The target was a DUF1048 domain-containing protein, a member of a family named as a domain of unknown function. Its binding site was a largely helical surface on which charged side chains lay among aromatic and aliphatic ones.

Target sequence: MTAKWIEAITGSLEQKKQYRQDMARIAALPPAYREAATAVNRYLTYSSGFTDGETLARMVTDHADLWERAALDGTPVRDVVGEDPVAFAEDFARAYAGKEWIDKERARLRAAIDDASRRDGAS

The binder was a 123-residue nanobody with three variable loops, CDR1 to CDR3.

Starting sequence: DVQLVESGGGLVQPGGSLRLSCAASGFTFSDKIMGWFRQAPGKEREFIGAIFPGGSNTFYAVSVKGRFTISRDNSKNTLYLQMNSLRPEDTAVYYCAAGRGYGFLSPEAYEYWGQGTLVTVSS

A model of the two together, with the target as the first chain:
């Protein structure tokens, strides 16, 4: 699996730059942390239903922050992820794919149609 | 209306224990990263720890690791902080906070805040 499709779906140039920076942060971790963070990141990006590049970028940044801090503090990998790494990853992703995100997109759609309708009626 | 209400603060002797609660309302508690912060007089707000929506992931500041435990009960919309082996330097106002979906290690990552509960650890 490659990061190229993720870069294709992330939004602005700023989001793509941030994603590349966060991948570099993960690559620079000590071996055990790098392997764990890489595996979790792959799971997060391919198992989540994100279509919003901003949300994906935020999740990846926070994930890199978590592993950098764990490595700095000397927290063992197993203590970070617990007994079930899938449960860890899904719990992590839940914070970003919550109902609030889709509600924002619903509101954005409603507003856009209202605006279009007003322009149609105003002309 | 969003509310976060901390309770359980008080006076405790060094080496003692105290359990704080944070009752949440007005948002989808089970979708949020929740955090504990503290502020001693004349100091900046200090990150204590965070807990992810499912409750299986926790992250602690080095200063409290091994002494403090964060938990949550999503069925009661309540966040908890168990504080053990308390020290005079733990004296502060303790705040619970709800994540905005970007970051979790600093106050800027949190959009809703409680009014705080005072913990005094006196010799």
């Amino acid at each position: 699996m490659t990061a190229k499709w993720i870069e294709a779906i992330t939004g602005s140039l700023e989001q793509k730059k941030q994603y590349r920076q966060d991948m570099a942060r993960i690559a620079a971790l000590p071996p055990a942390y790098r392997e764990a963070a890489t595996a979790v990141n792959r799971y997060l990006t391919y198992s989540s239903g994100f279509t919003d590049g901003e949300t994906l970028a935020r999740m990846v940044t926070d994930h890199a922050d978590l592993w950098e801090r764990a490595a700095l503090d000397g927290t063992p990998v197993r203590d970070v992820v617990g007994e079930d790494p899938v449960a860890f990853a899904e719990d992590f992703a839940r914070a970003y794919a919550g109902k609030e995100w889709i509600d924002k997109e619903r509101a954005r759609l409603r507003a856009a149609i209202d605006d279009a309708s007003r322009r149609d009626g105003a002309s | 209306d969003v509310q976060l209400v901390e309770s359980g603060g008080g006076l405790v002797q060094p080496g003692g224990s105290l359990r704080l609660s944070c009752a949440a309302s007005g948002f989808t508690f089970s979708d949020k990263i929740m955090g504990w912060f503290r502020q001693a007089p004349g100091k900046e707000r200090e990150f204590i720890g965070a807990i992810f929506p499912g409750g299986s992931n926790t992250f602690y500041a080095v200063s409290v690791k091994g002494r403090f435990t964060i938990s949550r009960d999503n069925s009661k919309n309540t966040l908890y902080l168990q504080m053990n082996s308390l020290r005079p330097e733990d004296t502060a106002v303790y705040y619970c906070a709800a994540g905005r979906g970007y970051g979790f290690l600093s106050p800027e990552a949190y959009e809703y805040w409680g009014q705080g509960t005072l913990v005094t650890v006196s010799s």

All structures, and all judgments of whether a change helped, hurt or preserved binding, were computed rather than measured. Each mutant was built on and compared with the reference, the best design up to that point. Residues are numbered sequentially along each chain, not by an antibody convention.

## Mutant 1: Arg100→Lys

In the model, Arg100→Lys in CDR3 rendered the binder about as sticky toward the target as before. The change kept the positive charge but replaced a flat guanidinium group with an amine. Neither version could be placed reliably on the target, so there were no contacts to compare. The starting design remained the reference.

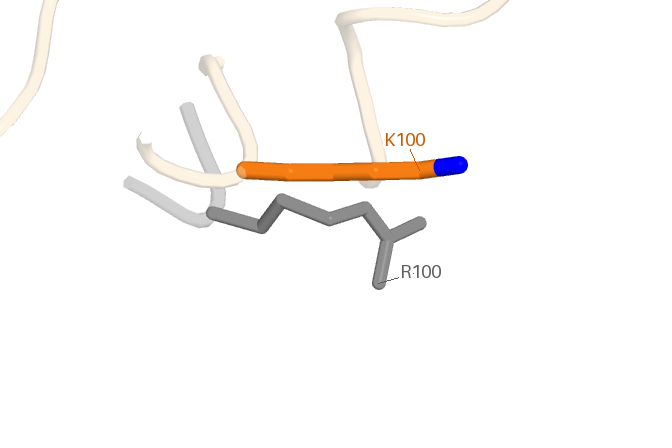
Arg100→Lys is shown with the old side chain gray and the new one orange; target residues, blue in the close-ups, were too distant to draw here. Only one of the repeated predictions is pictured each time, with dashes for its possible hydrogen bonds; the discussion ignores those that don't recur across predictions.

## Mutant 2: Asp31→Lys/Phe52→Asn/Gly54→Asn

The predicted outcome of Asp31→Lys/Phe52→Asn/Gly54→Asn was a less stable complex. These changes reversed a charge in CDR1 and put polar amides in place of an aromatic ring and a flexible glycine in CDR2. With no dependable binding geometry before or after, the loss could not be traced to any one of them, and all were dropped.

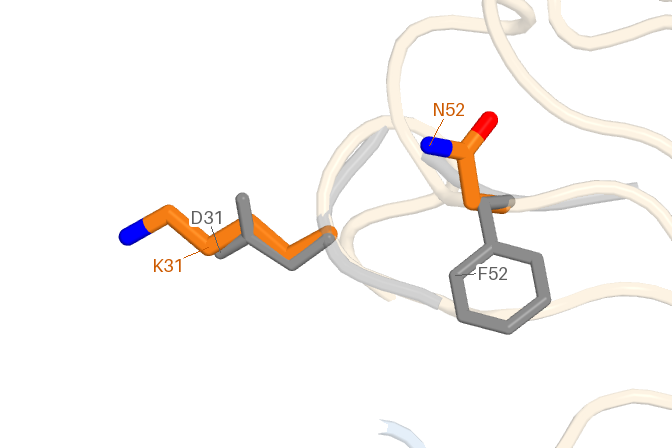
Phe52→Asn and Asp31→Lys are shown with the old binder laid onto the new pose and no target residue near enough to draw.

## Mutant 3: Gly103→Met

With Gly103→Met applied, binding to the target was predicted to be reduced. Methionine added a long side chain to CDR3 and restricted its backbone, and either effect might have disturbed the loop. Contacts offered no explanation, because the binder's placement was still uncertain. Glycine was retained.

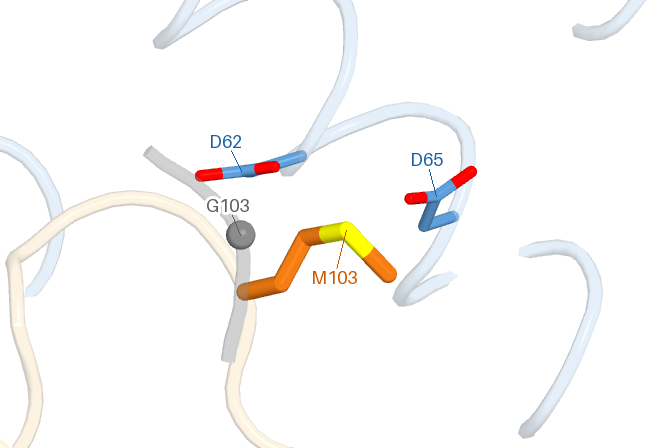
Gly103→Met is shown with target Asp62 and Asp65.

## Mutant 4: Phe104→Leu

With the reference as the baseline, Phe104→Leu raised the predicted affinity. The binder now took up a defined position, with Leu104 in CDR3 resting against target Leu66. Two leucines can bury each other's nonpolar surface, which made this a plausible pairing. The earlier phenylalanine had no trustworthy contacts for comparison, however, so the source of leucine's advantage was unclear. This mutant became the reference.

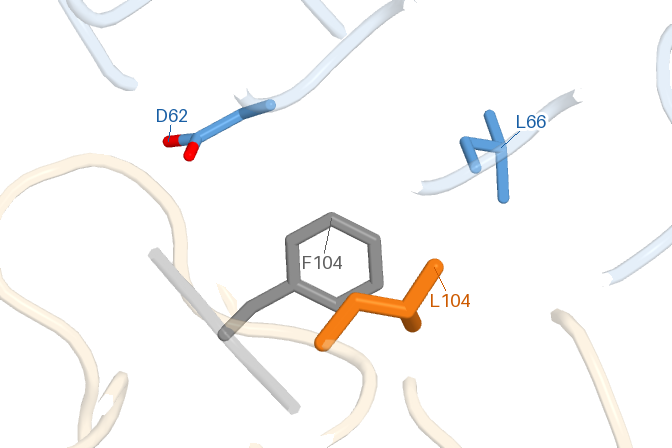
Phe104→Leu is shown with target Asp62 and Leu66.

## Mutant 5: Tyr102→Arg/Leu104→Phe/Leu105→Phe

Owing to Tyr102→Arg/Leu104→Phe/Leu105→Phe, all in CDR3, the modelled complex strengthened. Binder Tyr102 had leaned on target Tyr96, whereas Arg102 lay against target Arg58. Despite their like charges, arginines can associate through their aliphatic stems or stacked guanidinium groups. The restored Phe104 kept the contact with target Leu66. Binder Leu105 had reached only target Arg69, but the broader Phe105 also covered Asp65 and Leu66.

Other contacts shifted too. Binder Asn57 gained a hydrogen bond to the backbone of target Phe88, and the backbone of binder Gly101 gained one to target Arg58. Binder Phe52, Pro53 and Phe59 lost their packing against target Phe88, Asp91 and Ala70, respectively. Wider coverage of the helix may have helped, but no single change could be credited. All three were carried forward.

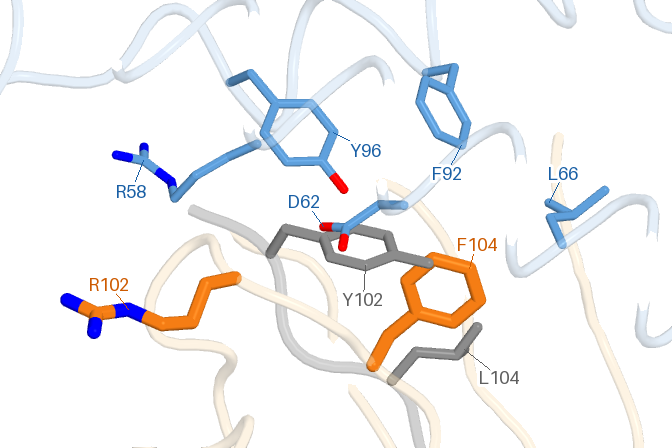
Tyr102→Arg and Leu104→Phe are shown with target Arg58, Asp62, Leu66, Phe92 and Tyr96, the old binder laid onto the new pose.

## Mutant 6: Arg100→Lys

When Arg100→Lys was made in the new reference, the binder's computed affinity fell sharply. Arg100 had made no persistent contact with the target, yet the lysine mutant lost its defined position altogether. The contacts did not explain this, although arginine may have supported the shape of CDR3. A change that had been neutral in one background was thus costly in another, and it was rejected.

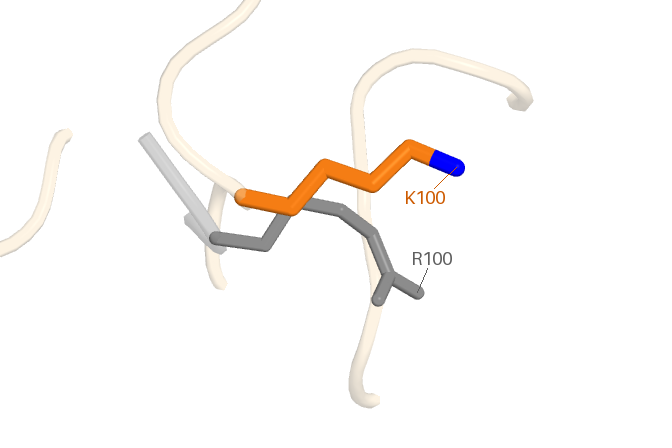
Arg100→Lys is shown with no target residue within drawing distance.

## Mutant 7: Ser30→Gly/Phe52→His/Pro53→Phe

In the prediction, Ser30→Gly/Phe52→His/Pro53→Phe rendered the binder far less sticky toward the target. In CDR1, the Ser30 backbone had hydrogen-bonded to target Arg94. In CDR2, Phe52 had packed against target Asp91 and Phe92, and Pro53 against Arg94 and Ala95. The mutant had no reliable placement. A more polar ring at 52, extra bulk at 53 or a looser backbone at 30 could each have spoiled the fit. The reference was kept.

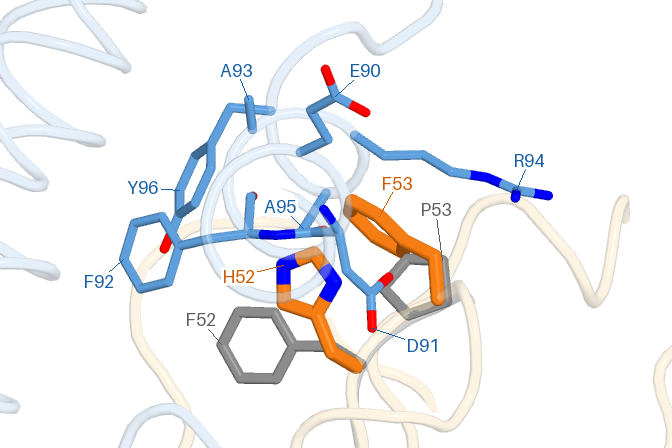
Phe52→His and Pro53→Phe are shown beside target residues Glu90 through Tyr96, the mutant laid onto the earlier design's pose.

## Mutant 8: Gly103→Asn

The computed effect of Gly103→Asn was to destabilize the complex. Binder Gly103 had formed a backbone hydrogen bond to target Asp62, whereas the asparagine mutant could not be positioned with confidence. Such a bond draws the main chain close to the target, where even a polar side chain might fit poorly. The change was discarded.

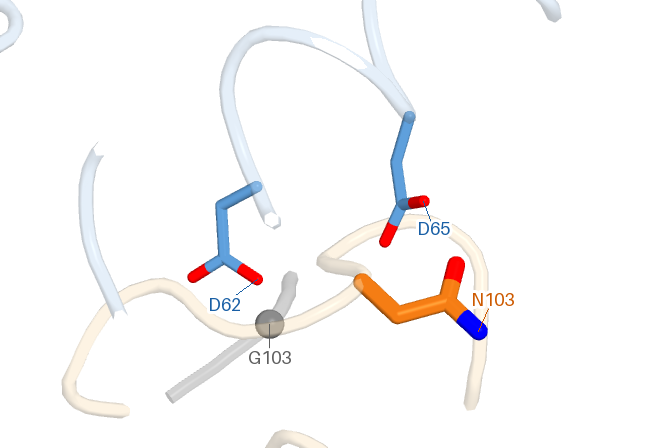
Gly103→Asn is shown with target Asp62 and Asp65.

## Mutant 9: Gly55→Leu/Gly103→Ala/Phe104→His

With Gly55→Leu/Gly103→Ala/Phe104→His applied, binding was expected to be greatly reduced. Gly55 in CDR2 had only grazed target Asp91, but binder Gly103 had bonded to target Asp62 and Phe104 had rested on target Leu66. No dependable arrangement remained afterward. Replacing glycines may have strained the loops, and histidine was probably a poorer partner for leucine, but these effects could not be separated. None of the changes was kept.

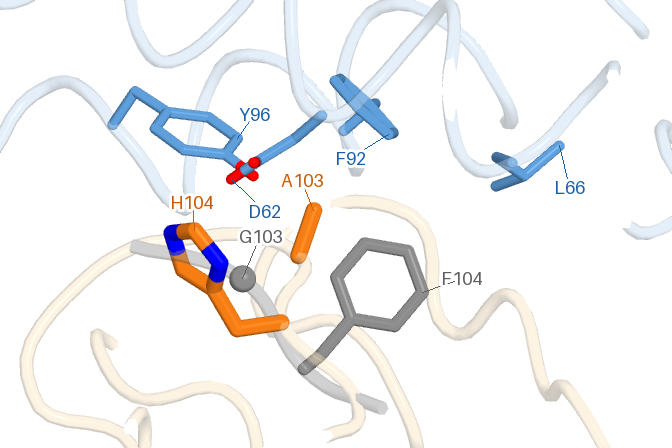
Phe104→His and Gly103→Ala are shown with target Asp62, Leu66, Phe92 and Tyr96, the mutant laid onto the earlier design's pose.

## Mutant 10: Gly103→Ser

Relative to the reference, Gly103→Ser lowered the predicted affinity. Serine preserved the backbone hydrogen bond to target Asp62 and bonded to Asp65 through both backbone and side chain. Binder Ser56 also gained a hydrogen bond to target Asp91, as did the Arg102 backbone to target Asp62. In exchange, binder Asn57, Lys65 and Gly101 lost their hydrogen bonds to target Phe88, Thr75 and Arg58, respectively.

New hydrogen bonds need not give a net gain, since they replace bonds to water. Together with the methionine and asparagine results, this suggested that the loop relied on glycine's small size or backbone freedom. Gly103 stayed.

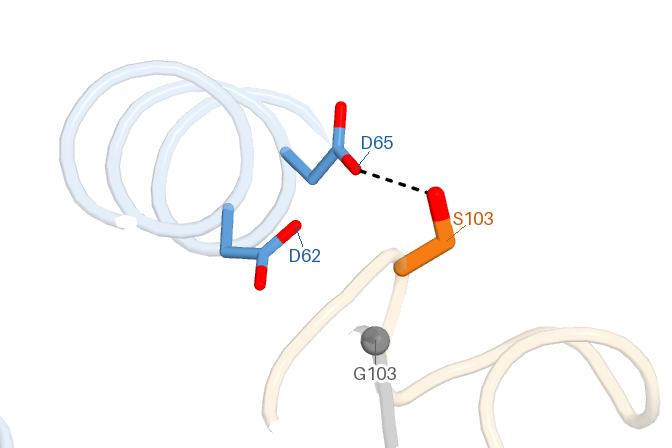
Gly103→Ser is shown with target Asp62 and Asp65.

## Mutant 11: Gly101→Pro

Owing to Gly101→Pro in CDR3, the modelled complex weakened. The glycine backbone had hydrogen-bonded to target Arg58, whereas proline packed against target Tyr96 and bonded to it through the backbone. Binder Lys65 traded its hydrogen bond to target Thr75 for a salt bridge with Asp79, and binder Arg102 came to rest on target Asp62. Binder Asn57 lost its bond to the backbone of target Phe88. Proline's rigid ring may have forced the loop onto a less favorable path, and it was not adopted.

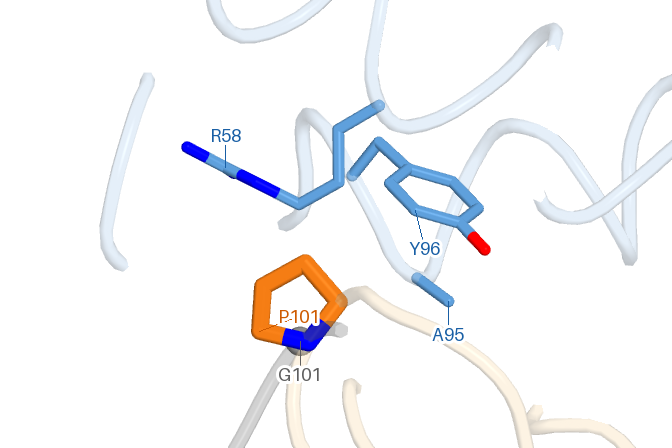
Gly101→Pro is shown with target Arg58, Ala95 and Tyr96.

## Mutant 12: Gly99→Lys

When Gly99→Lys was made in CDR3, the binder's predicted affinity climbed steeply. Glycine had made no lasting contact, but lysine lay against target Asp62 and formed a salt bridge with it. Its long, positively charged side chain apparently complemented a carboxylate that the loop's backbone already engaged.

Farther away, binder Asp31 gained a salt bridge with target Arg94, and binder Phe52 and Pro53 recovered their packing on target Phe88 and Asp91. The hydrogen bonds from binder Asn57, Lys65 and Gly101 to target Phe88, Thr75 and Arg58 disappeared. The same bonds had been lost with Gly103→Ser, so their loss alone did not determine the outcome. This mutant became the reference.

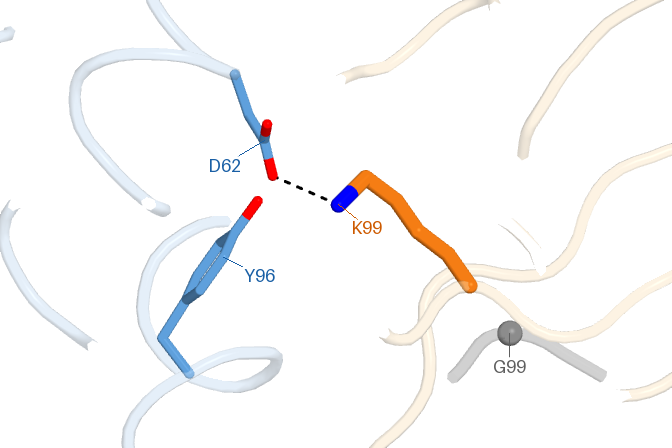
Gly99→Lys is shown with target Asp62 and Tyr96.

## Mutant 13: Pro53→Trp/Arg102→Tyr/Gly103→Gln

As modelled, Pro53→Trp/Arg102→Tyr/Gly103→Gln left the binder much less sticky toward the target. Binder Pro53 had nestled against target Asp91, Arg94 and Ala95. Binder Arg102 had packed against target Arg58 and Thr61 and hydrogen-bonded to the latter, while the Gly103 backbone had bonded to target Asp62. The mutant found no convincing position. Added bulk at two compact residues and the removal of arginine were all possible causes, and the set was rejected.

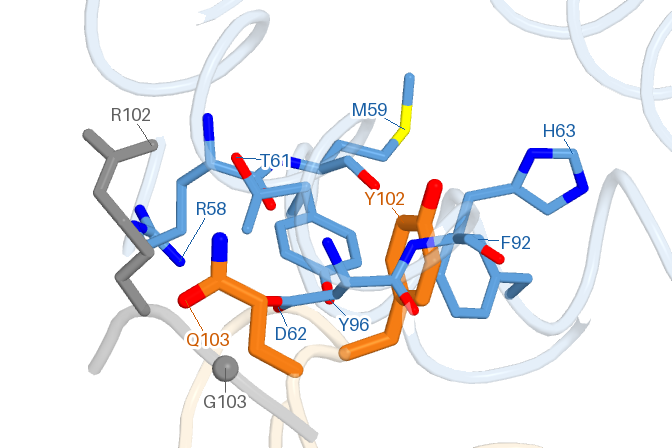
Arg102→Tyr and Gly103→Gln are shown with target residues including Arg58, Thr61, Asp62 and Tyr96, the mutant laid onto the earlier design's pose.

## Mutant 14: Phe52→Tyr

The predicted result of Phe52→Tyr in CDR2 was a destabilized complex. Tyrosine touched the same target residues as phenylalanine, namely Phe88, Asp91 and Phe92, but binder Phe104 lost its contact with Phe92. The added hydroxyl may have been costly to bury, or may have crowded the aromatic cluster where CDR2 and CDR3 met. Phenylalanine was retained.

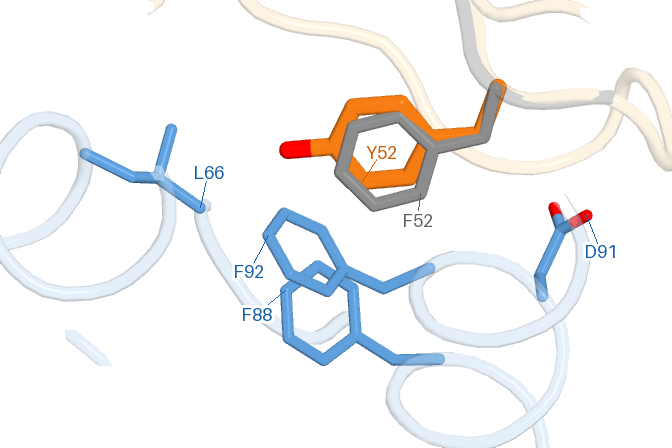
Phe52→Tyr is shown with target Leu66, Phe88, Asp91 and Phe92.

## Mutant 15: Gly101→Val

With Gly101→Val applied, computed binding was reduced. Glycine had only brushed target Arg58 and Asp62, and valine made slight contact with Asp62 alone. The larger differences lay among its CDR3 neighbors: the Arg100 backbone lost its hydrogen bond to target Arg58, Arg102 its bond to target Thr61, and the Phe104 backbone its bond to target Asp65. Like proline, branched valine restricts the main chain, which suggested that glycine let the surrounding residues align. The reference was unchanged.

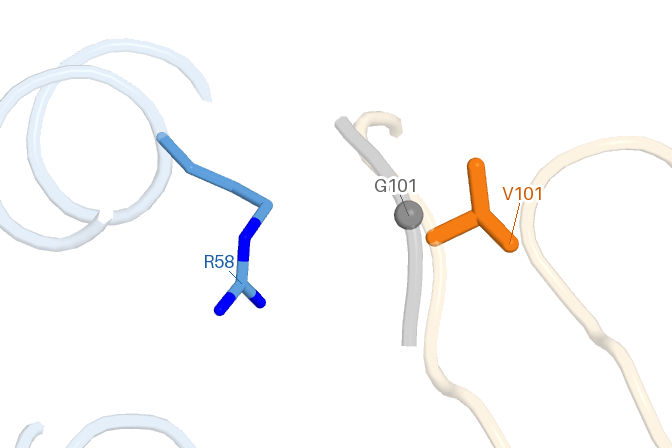
Gly101→Val is shown with target Arg58.

## The resulting design

The best design was mutant 12, which was predicted to bind far better than the start. It differed from the start by Gly99→Lys/Tyr102→Arg/Leu105→Phe, position 104 having returned to phenylalanine.

Final sequence: DVQLVESGGGLVQPGGSLRLSCAASGFTFSDKIMGWFRQAPGKEREFIGAIFPGGSNTFYAVSVKGRFTISRDNSKNTLYLQMNSLRPEDTAVYYCAAKRGRGFFSPEAYEYWGQGTLVTVSS

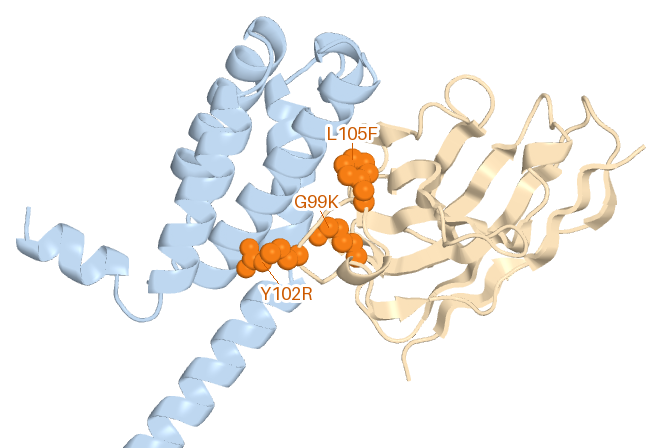
The whole final complex is shown with the target pale blue, the binder pale orange and the side chains that differ from the start as orange spheres.

In this confidently modelled interface, CDR3 lay along the target helix from Arg58 to Arg69. The predictions favored a long, positive side chain at binder position 99, paired with target Asp62. They also favored the combination of Arg102 against target Arg58 and Thr61 with Phe104 and Phe105 around target Leu66. Position 104 appeared to suit a hydrophobic residue, since leucine had served there too. Binder Arg100 formed a salt bridge with target Glu100 in the final model, and lysine was never a better choice.

On the target's neighboring aromatic patch, the predictions favored a nonpolar ring at binder position 52, against target Phe88 and Phe92, with binder Ile33 and Pro53 packing nearby. Binder Phe59 covered target Leu66, Arg69 and Ala70. Binder Asp31, Lys32 and framework Lys65 added salt bridges to target Arg94, Glu100 and Asp79, respectively, although none of these supporting residues was tested alone.

The predictions disfavored a hydroxyl on the ring at 52, the combinations that put bulky aromatics at 53, and every replacement tried for Gly101 or Gly103. Overall, they favored a binder with nonpolar side chains over the target's hydrophobic patch, complementary charges around it, and glycines that let the CDR3 backbone approach the helix.